The target is a cyclic-phosphate processing Receiver domain-containing protein, known from a marine sediment metagenome: MLKIYLDDIRTPPDSSWLVVRSVEDFKERILSASVPISALSFDHDLGDKVPDGYDATKWFVEYAMDNEEIAQNLKIVIAHSDNTPGRENIAAYFESARAHSVFNDDLIIERSPAMLNNRASK
The starting binder is a nanobody, numbered here sequentially along its chain: DVQLVESGGGLVQPGGSLRLSCAASGDINNDTFFGWYRQAPGKQRELVATILGGRSTKYADSVKGRFTISRDNAKNTVYLQMNSLRPEDTAVYYCNAVVLRDDGRIVEYWGQGTLVTVSS

In silico complex, binder last:
Amino acid sequence: MLKIYLDDIRTPPDSSWLVVRSVEDFKERILSASVPISALSFDHDLGDKVPDGYDATKWFVEYAMDNEEIAQNLKIVIAHSDNTPGRENIAAYFESARAHSVFNDDLIIERSPAMLNNRASK
Amino acid sequence: DVQLVESGGGLVQPGGSLRLSCAASGDINNDTFFGWYRQAPGKQRELVATILGGRSTKYADSVKGRFTISRDNAKNTVYLQMNSLRPEDTAVYYCNAVVLRDDGRIVEYWGQGTLVTVSS
């Protein structure tokens, strides 16, 4: 099972996460994955004048609509951004998709700002 | 602040076609999920089709290949083209919108429904 952590600078809470540093890298890893993807964690701000975590979210949801196995394998999404509007938009987009049966009804969607979690991991 | 008005229901013979329309007004954006649900007598409401962004669609297995959902973004109108209709398609069809607000709230809207009857 694959867990993907999208963040341009932070390290994930533990070594079980595969880190991607851009939306382009995120897409590449999703498209090339040879094992089920069970968890995604999103930052929003990924650098100046580049696609952000909300862009990655929109792309992933559309991809999951076209690829039912991807949608069925996903168990948890975490919006870990410290950017409150960005975090809320990411989480709410997944909640909207779940409400429209793109994902399983039991998909866990968490709002877990990294600054609160970084104390525990450091 | 969002209203959904369905039209296009009616009586049709098996093998026939109907096109349902859902006119949306109010604060609709490109991130809104639209869907068609149906409820037959004595059954639970079920998703028939959903559309996101005017491109990405998903269908219930029972309607794949026969039904097509589409969106006219200029008119904020969602359509359900129903071909090769069967008696088991008889139901009240409801338009649904799931709208993401600027403050991150999700608000769900339903139309009043339009009856489709497929009978010989």
All the structures and binding effects described here came from computation; none was measured in a laboratory.

The first variant carried two CDR2 edits, Thr50→Gln and Lys58→Ser. It was predicted to bind far more weakly, so the starting design remained the template. There, Thr50 hydrogen-bonded to the target's His100 and rested against it, while Lys58 lightly touched the target's Met65, Ser101 and Val102. The variant's modelled pose was too uncertain to show what replaced those contacts. Glutamine is longer than threonine and serine shorter than lysine, so either swap may have upset the fit; the pair cannot be separated.

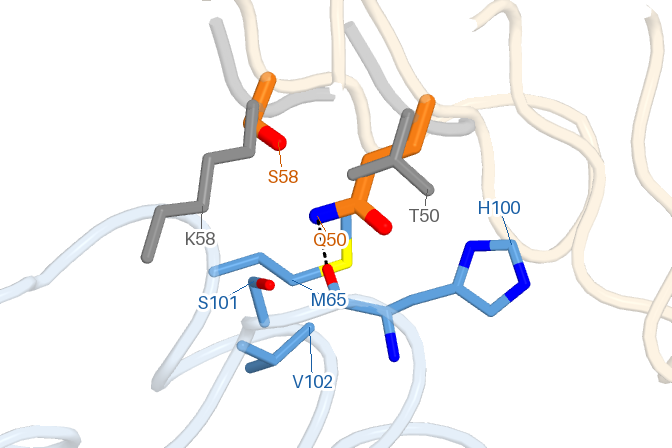
Thr50→Gln and Lys58→Ser, with the old side chains in gray, the new ones in orange and the target's Met65, His100, Ser101 and Val102 in blue. Only one of the repeated predictions is pictured each time, with dashes for its possible hydrogen bonds; the discussion ignores those that don't recur across predictions.

The next variant made one edit in CDR2, Gly53→Ala. It ranked worse, and the template was kept. Gly53 had no lasting contact with the target, and the variant's pose was again unreliable, so contacts do not explain the result. Glycine lets a backbone take shapes that other residues rarely can, and losing that freedom may have been the cost.

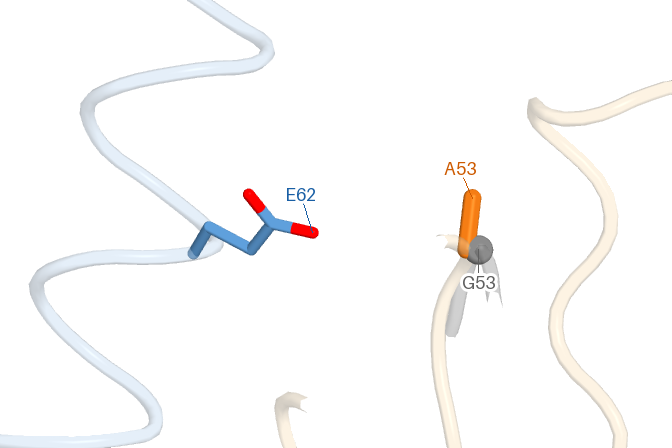
Gly53→Ala, shown with the target's Glu62.

One position along, a variant tested Gly54→Asn. The calculation was neutral: predicted binding was about the same, and the edit was not carried forward. Neither glycine nor asparagine held any steady contact with the target. The binder's Ile106, in CDR3, did gain packing against the target's Ser96, but with no clear benefit. A side chain that meets nothing on the target would be expected to matter little.

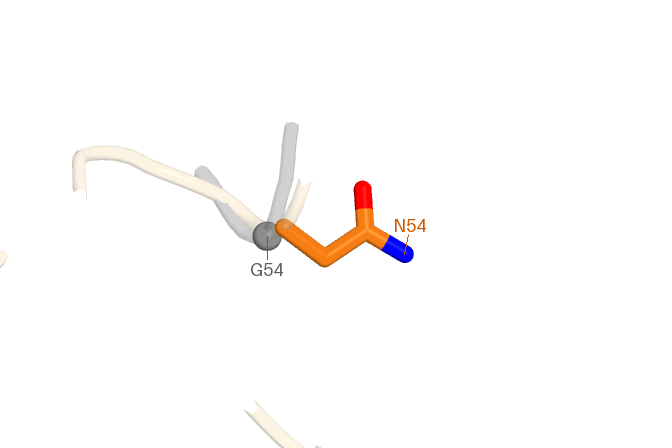
Gly54→Asn, where no target residue is close enough to be drawn.

Another variant combined Phe34→Ala in CDR1 with Leu100→Glu in CDR3. It was favored by the calculation and became the new template. Leu100 had packed against the target's Ala92; Glu100 instead hydrogen-bonded to the target's Tyr54, a plausible partner for a polar side chain. Residue 34 only grazed the target's His100 before and after. Nearby, Asp31 gave up its hydrogen bond to Tyr54 and its packing on Tyr93, but packed on the target's Lys58 and formed a backbone hydrogen bond to Tyr93. Phe33 gained Met65, while Val98 lost His100. The improvement belongs to the pair, since neither edit was tried alone.

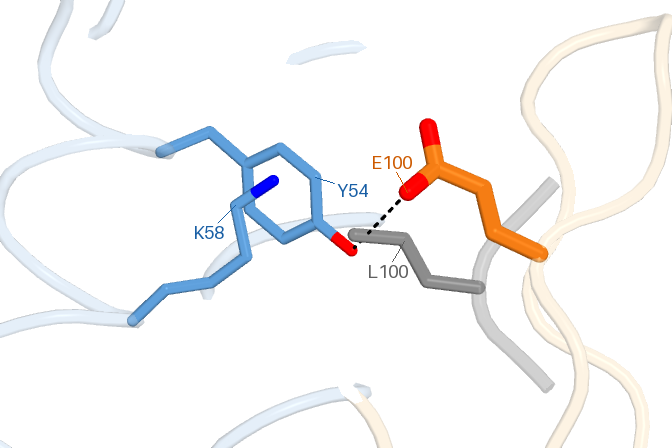
Leu100→Glu, with the old binder laid onto the new pose, beside the target's Tyr54 and Lys58.

On that template, a variant made the CDR3 edit Ile106→Leu. It ranked better and was carried forward. Ile106 had packed on the target's Tyr54, Ala92 and Tyr93; Leu106 kept only the last two. Elsewhere, Thr50 lost its hydrogen bond to His100, but Glu100 gained a salt bridge with the target's Lys58. That pairing of opposite charges may account for the gain, although the two side chains at 106 differ only in shape.

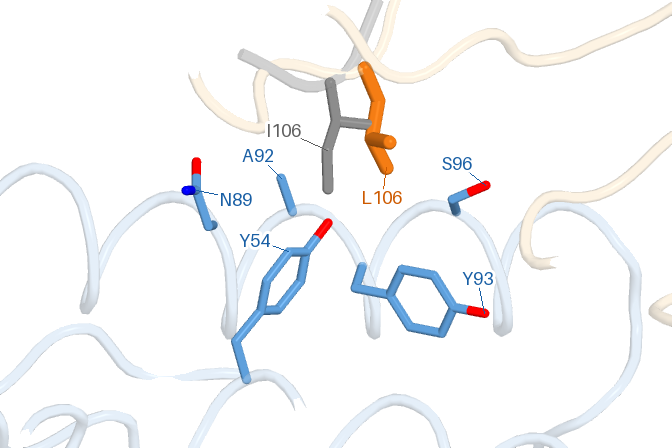
Ile106→Leu, shown with the target's Tyr54, Asn89, Ala92, Tyr93 and Ser96.

Gly54→Asn then returned, this time joined by Arg105→Ser in CDR3. Together they were predicted to be helpful, and both entered the template. The contacts offer no explanation: Asn54 still met nothing steadily, residue 105 touched the target's Asn89 only lightly in either form, and Glu100 lost its hydrogen bond to and packing on Tyr54. Asparagine at 54 had been neutral in an earlier template, which hints at a role for Ser105 without proving it.

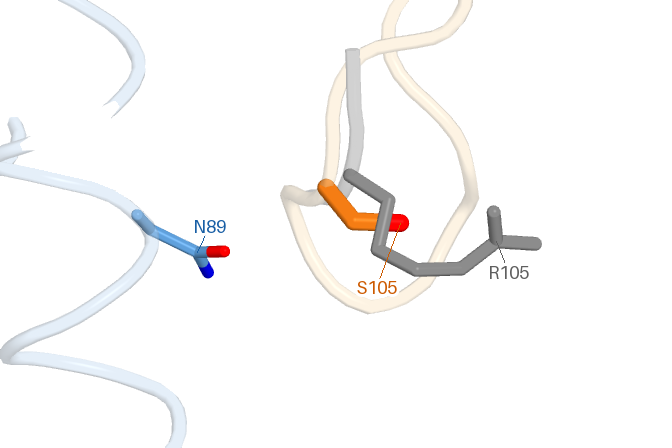
Arg105→Ser, shown with the target's Asn89.

A further variant paired Thr57→Ser in CDR2 with Arg101→Phe in CDR3. Predicted binding was weaker, and the template stood. Residue 57 brushed the target's Met65 in both versions, and residue 101 had no steady contact in either. Glu100 even regained its hydrogen bond to and packing on Tyr54. The contacts therefore leave the loss unexplained, and it cannot be assigned to one edit.

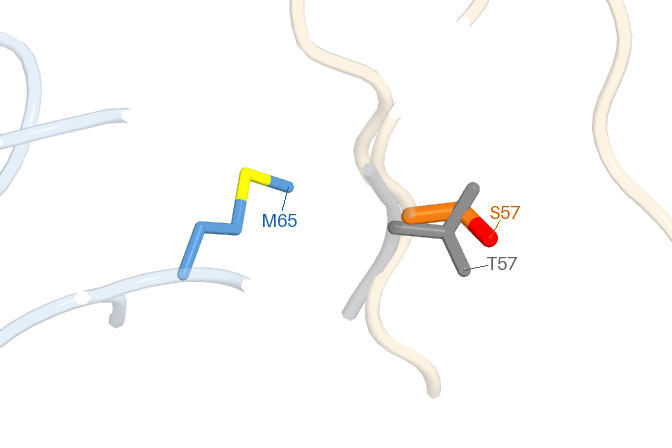
Thr57→Ser, shown with the target's Met65.

Gly53→Ala was tried again, now on the improved template. It was disfavored by the calculation and not adopted. Gly53 had lightly touched the target's Glu62, and Ala53 did not. The surroundings shifted too: Phe33 exchanged Met65 for Tyr93, and Thr50 gained packing on Met65 and a side-chain hydrogen bond to the backbone of His100. Asp31, however, lost its packing on Lys58 and its backbone hydrogen bond to Tyr93. Even a methyl group here may be enough to disturb neighboring loops.

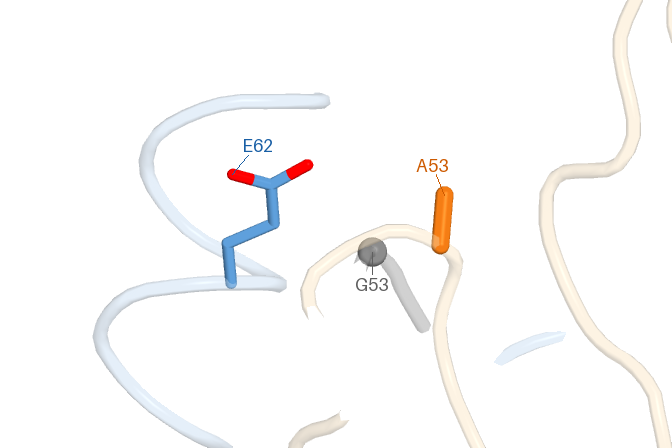
Gly53→Ala on the later template, shown with the target's Glu62.

The following variant joined Thr50→Leu in CDR2 to Leu106→Phe in CDR3. It ranked far worse, leaving the template unchanged. Thr50 had packed on His100, and Leu106 on Ala92 and Tyr93. No dependable pose emerged for the variant, so the fate of those contacts is unknown. Both new side chains are larger than the old ones, and crowding is one possible reason.

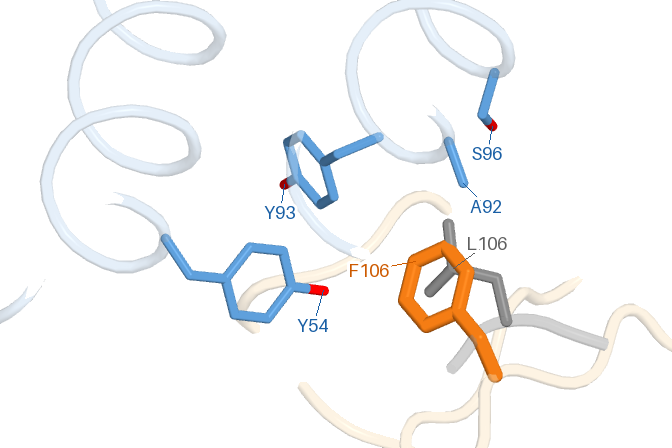
Leu106→Phe, shown with the target's Tyr54, Ala92, Tyr93 and Ser96.

A single CDR3 edit, Asp103→Pro, came next. It was predicted to be strongly harmful and was dropped. The backbone of Asp103 had hydrogen-bonded to the target's Asn89; Pro103 only skimmed that residue. Glu100 gained a hydrogen bond to Tyr54, evidently without making up the difference. Proline's ring is tied into its own backbone, so it probably could not keep the arrangement that aspartate had allowed.

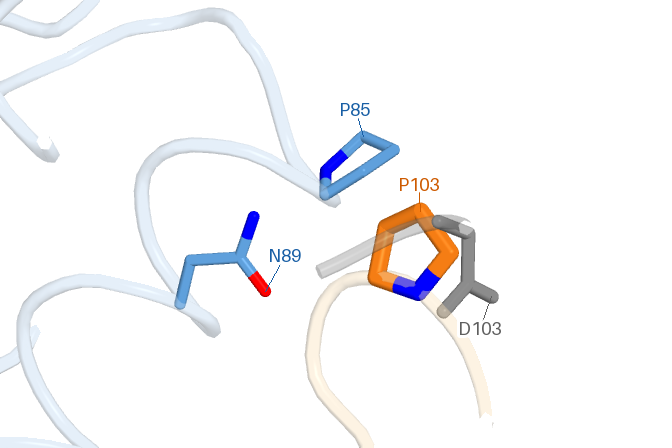
Asp103→Pro, shown with the target's Pro85 and Asn89.

Two CDR1 edits, Asp31→Asn and Phe33→Tyr, were then made together. The variant ranked worse, and the template was retained. Asp31 had packed on the target's Lys58, formed a salt bridge with it and made a backbone hydrogen bond to Tyr93; Asn31 kept only the last. Tyr33 lost Val61 but held Met65, Ser96, Ala97, His100 and Val102, while Leu106 lost Ala92. Asparagine carries no charge to pair with lysine, a likely part of the loss, though the tyrosine may have contributed.

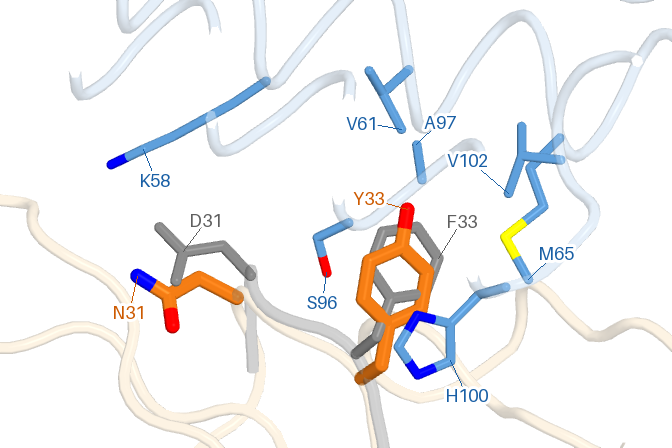
Asp31→Asn and Phe33→Tyr, shown with the target's Lys58, Val61, Met65, Ser96, Ala97, His100 and Val102.

Thr57→Val in CDR2 and Gly104→Glu in CDR3 formed another pair. The variant was predicted to bind more weakly, so neither edit was kept. Gly104 had made a backbone hydrogen bond to the target's Tyr54; Glu104 packed on that tyrosine instead. Residue 57 still just brushed Met65, and Glu100 gained both a hydrogen bond to and packing on Tyr54. The lost backbone bond may have outweighed these gains, but the edits were not separated.

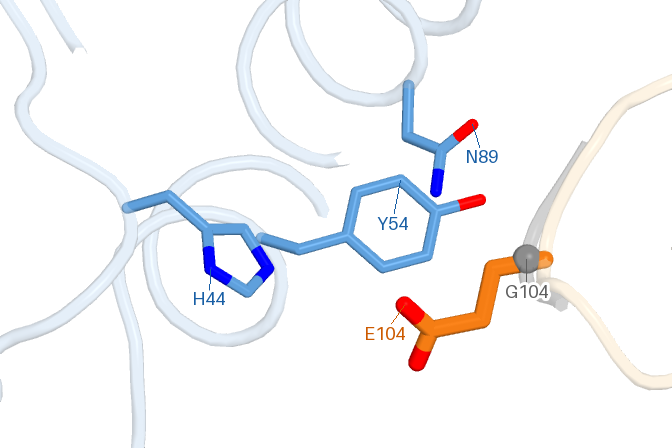
Gly104→Glu, shown with the target's His44, Tyr54 and Asn89.

Ser105→Ala tested the recently changed CDR3 position by itself. It ranked worse, and serine stayed in the template. Both residues touched Asn89 lightly, and Glu100 again picked up its hydrogen bond to and packing on Tyr54, so the listed contacts do not account for the drop. What alanine lacks is the hydroxyl group, whose polarity may be useful here.

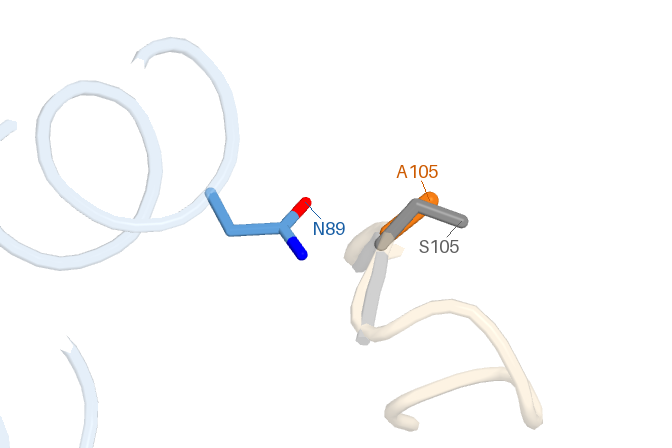
Ser105→Ala, shown with the target's Asn89.

In CDR2, a variant carried Leu52→Lys. It was predicted to be harmless, with binding about the same, and the template did not change. Leu52 had packed on the target's Glu62 and Met65. Lys52 kept both, added Tyr93 and formed a salt bridge with Glu62, as opposite charges can. Phe33 also gained Tyr93, but the binder's Lys58 lost Val102 and Leu106 lost Ala92, which may have cancelled the benefit.

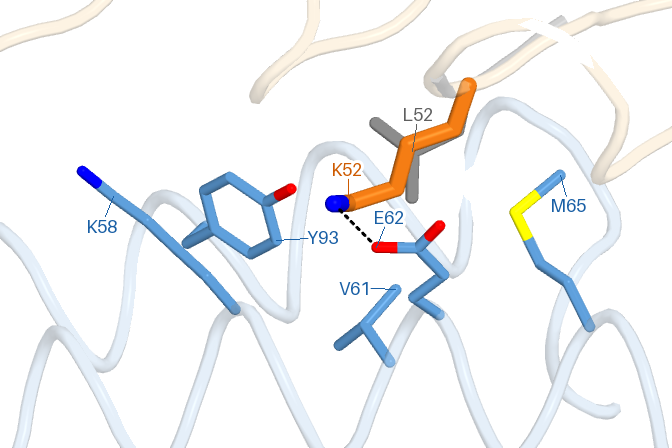
Leu52→Lys, shown with the target's Lys58, Val61, Glu62, Met65 and Tyr93.

Phe33→Leu altered CDR1 alone. Predicted binding was weaker, and phenylalanine was retained. Leu33 still packed on Met65, Ala97, His100 and Val102, but lost Val61 and Ser96. Glu100 gained its Tyr54 contacts once more, without rescuing the variant. Leucine is smaller and lacks an aromatic ring, so it probably filled this part of the surface less completely.

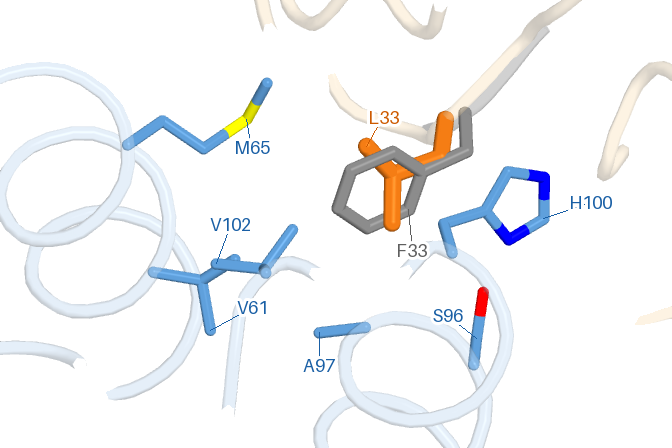
Phe33→Leu, shown with the target's Val61, Met65, Ser96, Ala97, His100 and Val102.

The same position changed again in a variant with Phe33→Met and the CDR2 edit Ser56→Glu. It was strongly disfavored by the calculation and set aside. Met33 lost Val61 and Ser96, just as leucine had. Ser56 had hydrogen-bonded to the target's Glu62 and Asp66 while packing on Met65; Glu56 packed on Glu62 and Met65 but brought its negative charge close to both acids. Repulsion probably contributed, though the share of each edit is unknown. New hydrogen bonds, from Tyr37 to the backbone of Ala99 and from Glu100 to Tyr54, did not compensate.

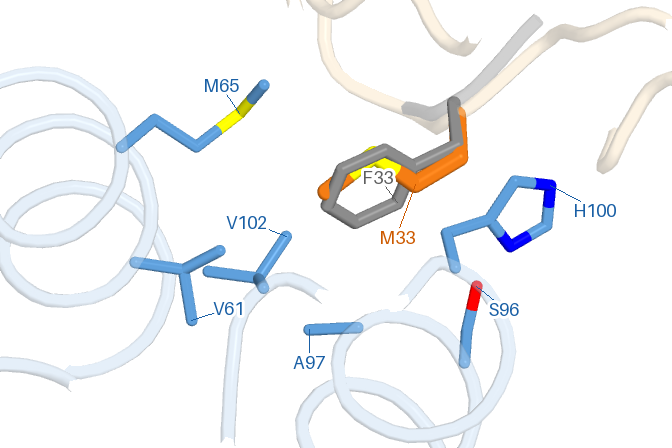
Phe33→Met, shown with the target's Val61, Met65, Ser96, Ala97, His100 and Val102.

Thr50→Tyr was tried on its own in CDR2. It ranked far worse, and threonine stayed. Tyr50 actually made more contacts itself, packing on Met65 as well as His100 and hydrogen-bonding to the backbone of His100. Around it, however, Phe33 lost Ser96, and the binder's Lys58 lost Ser101 and Val102. The bulky ring may have pushed its neighbors out of place.

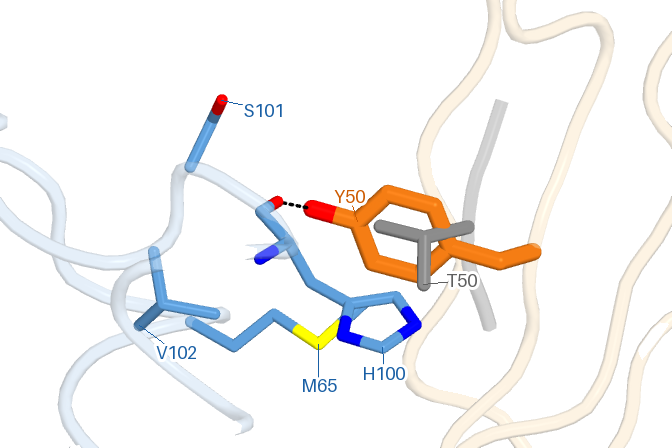
Thr50→Tyr, shown with the target's Met65, His100, Ser101 and Val102.

The best design was therefore the template holding Phe34→Ala, Gly54→Asn, Leu100→Glu, Arg105→Ser and Ile106→Leu. It ranked far better than the starting nanobody, with a confidently modelled interface: DVQLVESGGGLVQPGGSLRLSCAASGDINNDTFAGWYRQAPGKQRELVATILGNRSTKYADSVKGRFTISRDNAKNTVYLQMNSLRPEDTAVYYCNAVVERDDGSLVEYWGQGTLVTVSS

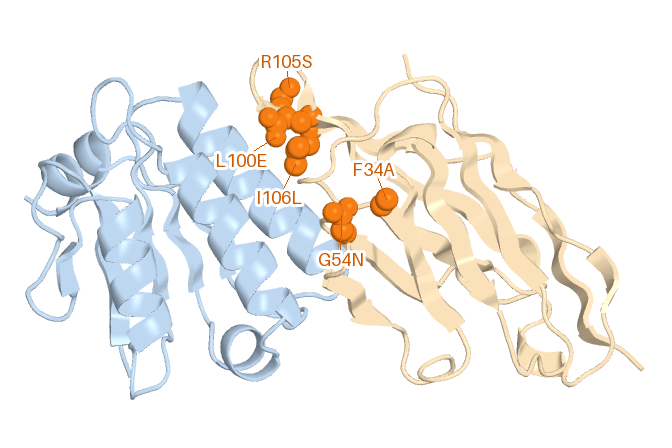
The whole final complex, with the target in pale blue, the binder in pale orange and the side chains that differ from the start as orange spheres.

For this target, the predictions favor a large aromatic side chain at binder position 33, where phenylalanine covered the patch from Val61 to Val102 better than leucine did; tyrosine and methionine also lost ground, but only in paired edits. They favor compact threonine at 50, beside His100, since every larger replacement ranked far worse, tyrosine even alone. Leucine at 106 suited Ala92 and Tyr93 better than isoleucine.

Charge should match the surface. Acidic residues at 31 and 100 sat well near the target's Lys58, although the evidence for each came partly from paired edits. Near Glu62 and Asp66, a small polar residue at 56 looked safer than a glutamate, while position 52 accepted either leucine or lysine.

Finally, the predictions favor leaving the loops' shape alone: glycine at 53, no proline at 103 and, less certainly, glycine at 104. Serine at 105 is preferred to alanine, for reasons the contacts do not show. Above all, a new contact is worth little if it costs the neighbors theirs.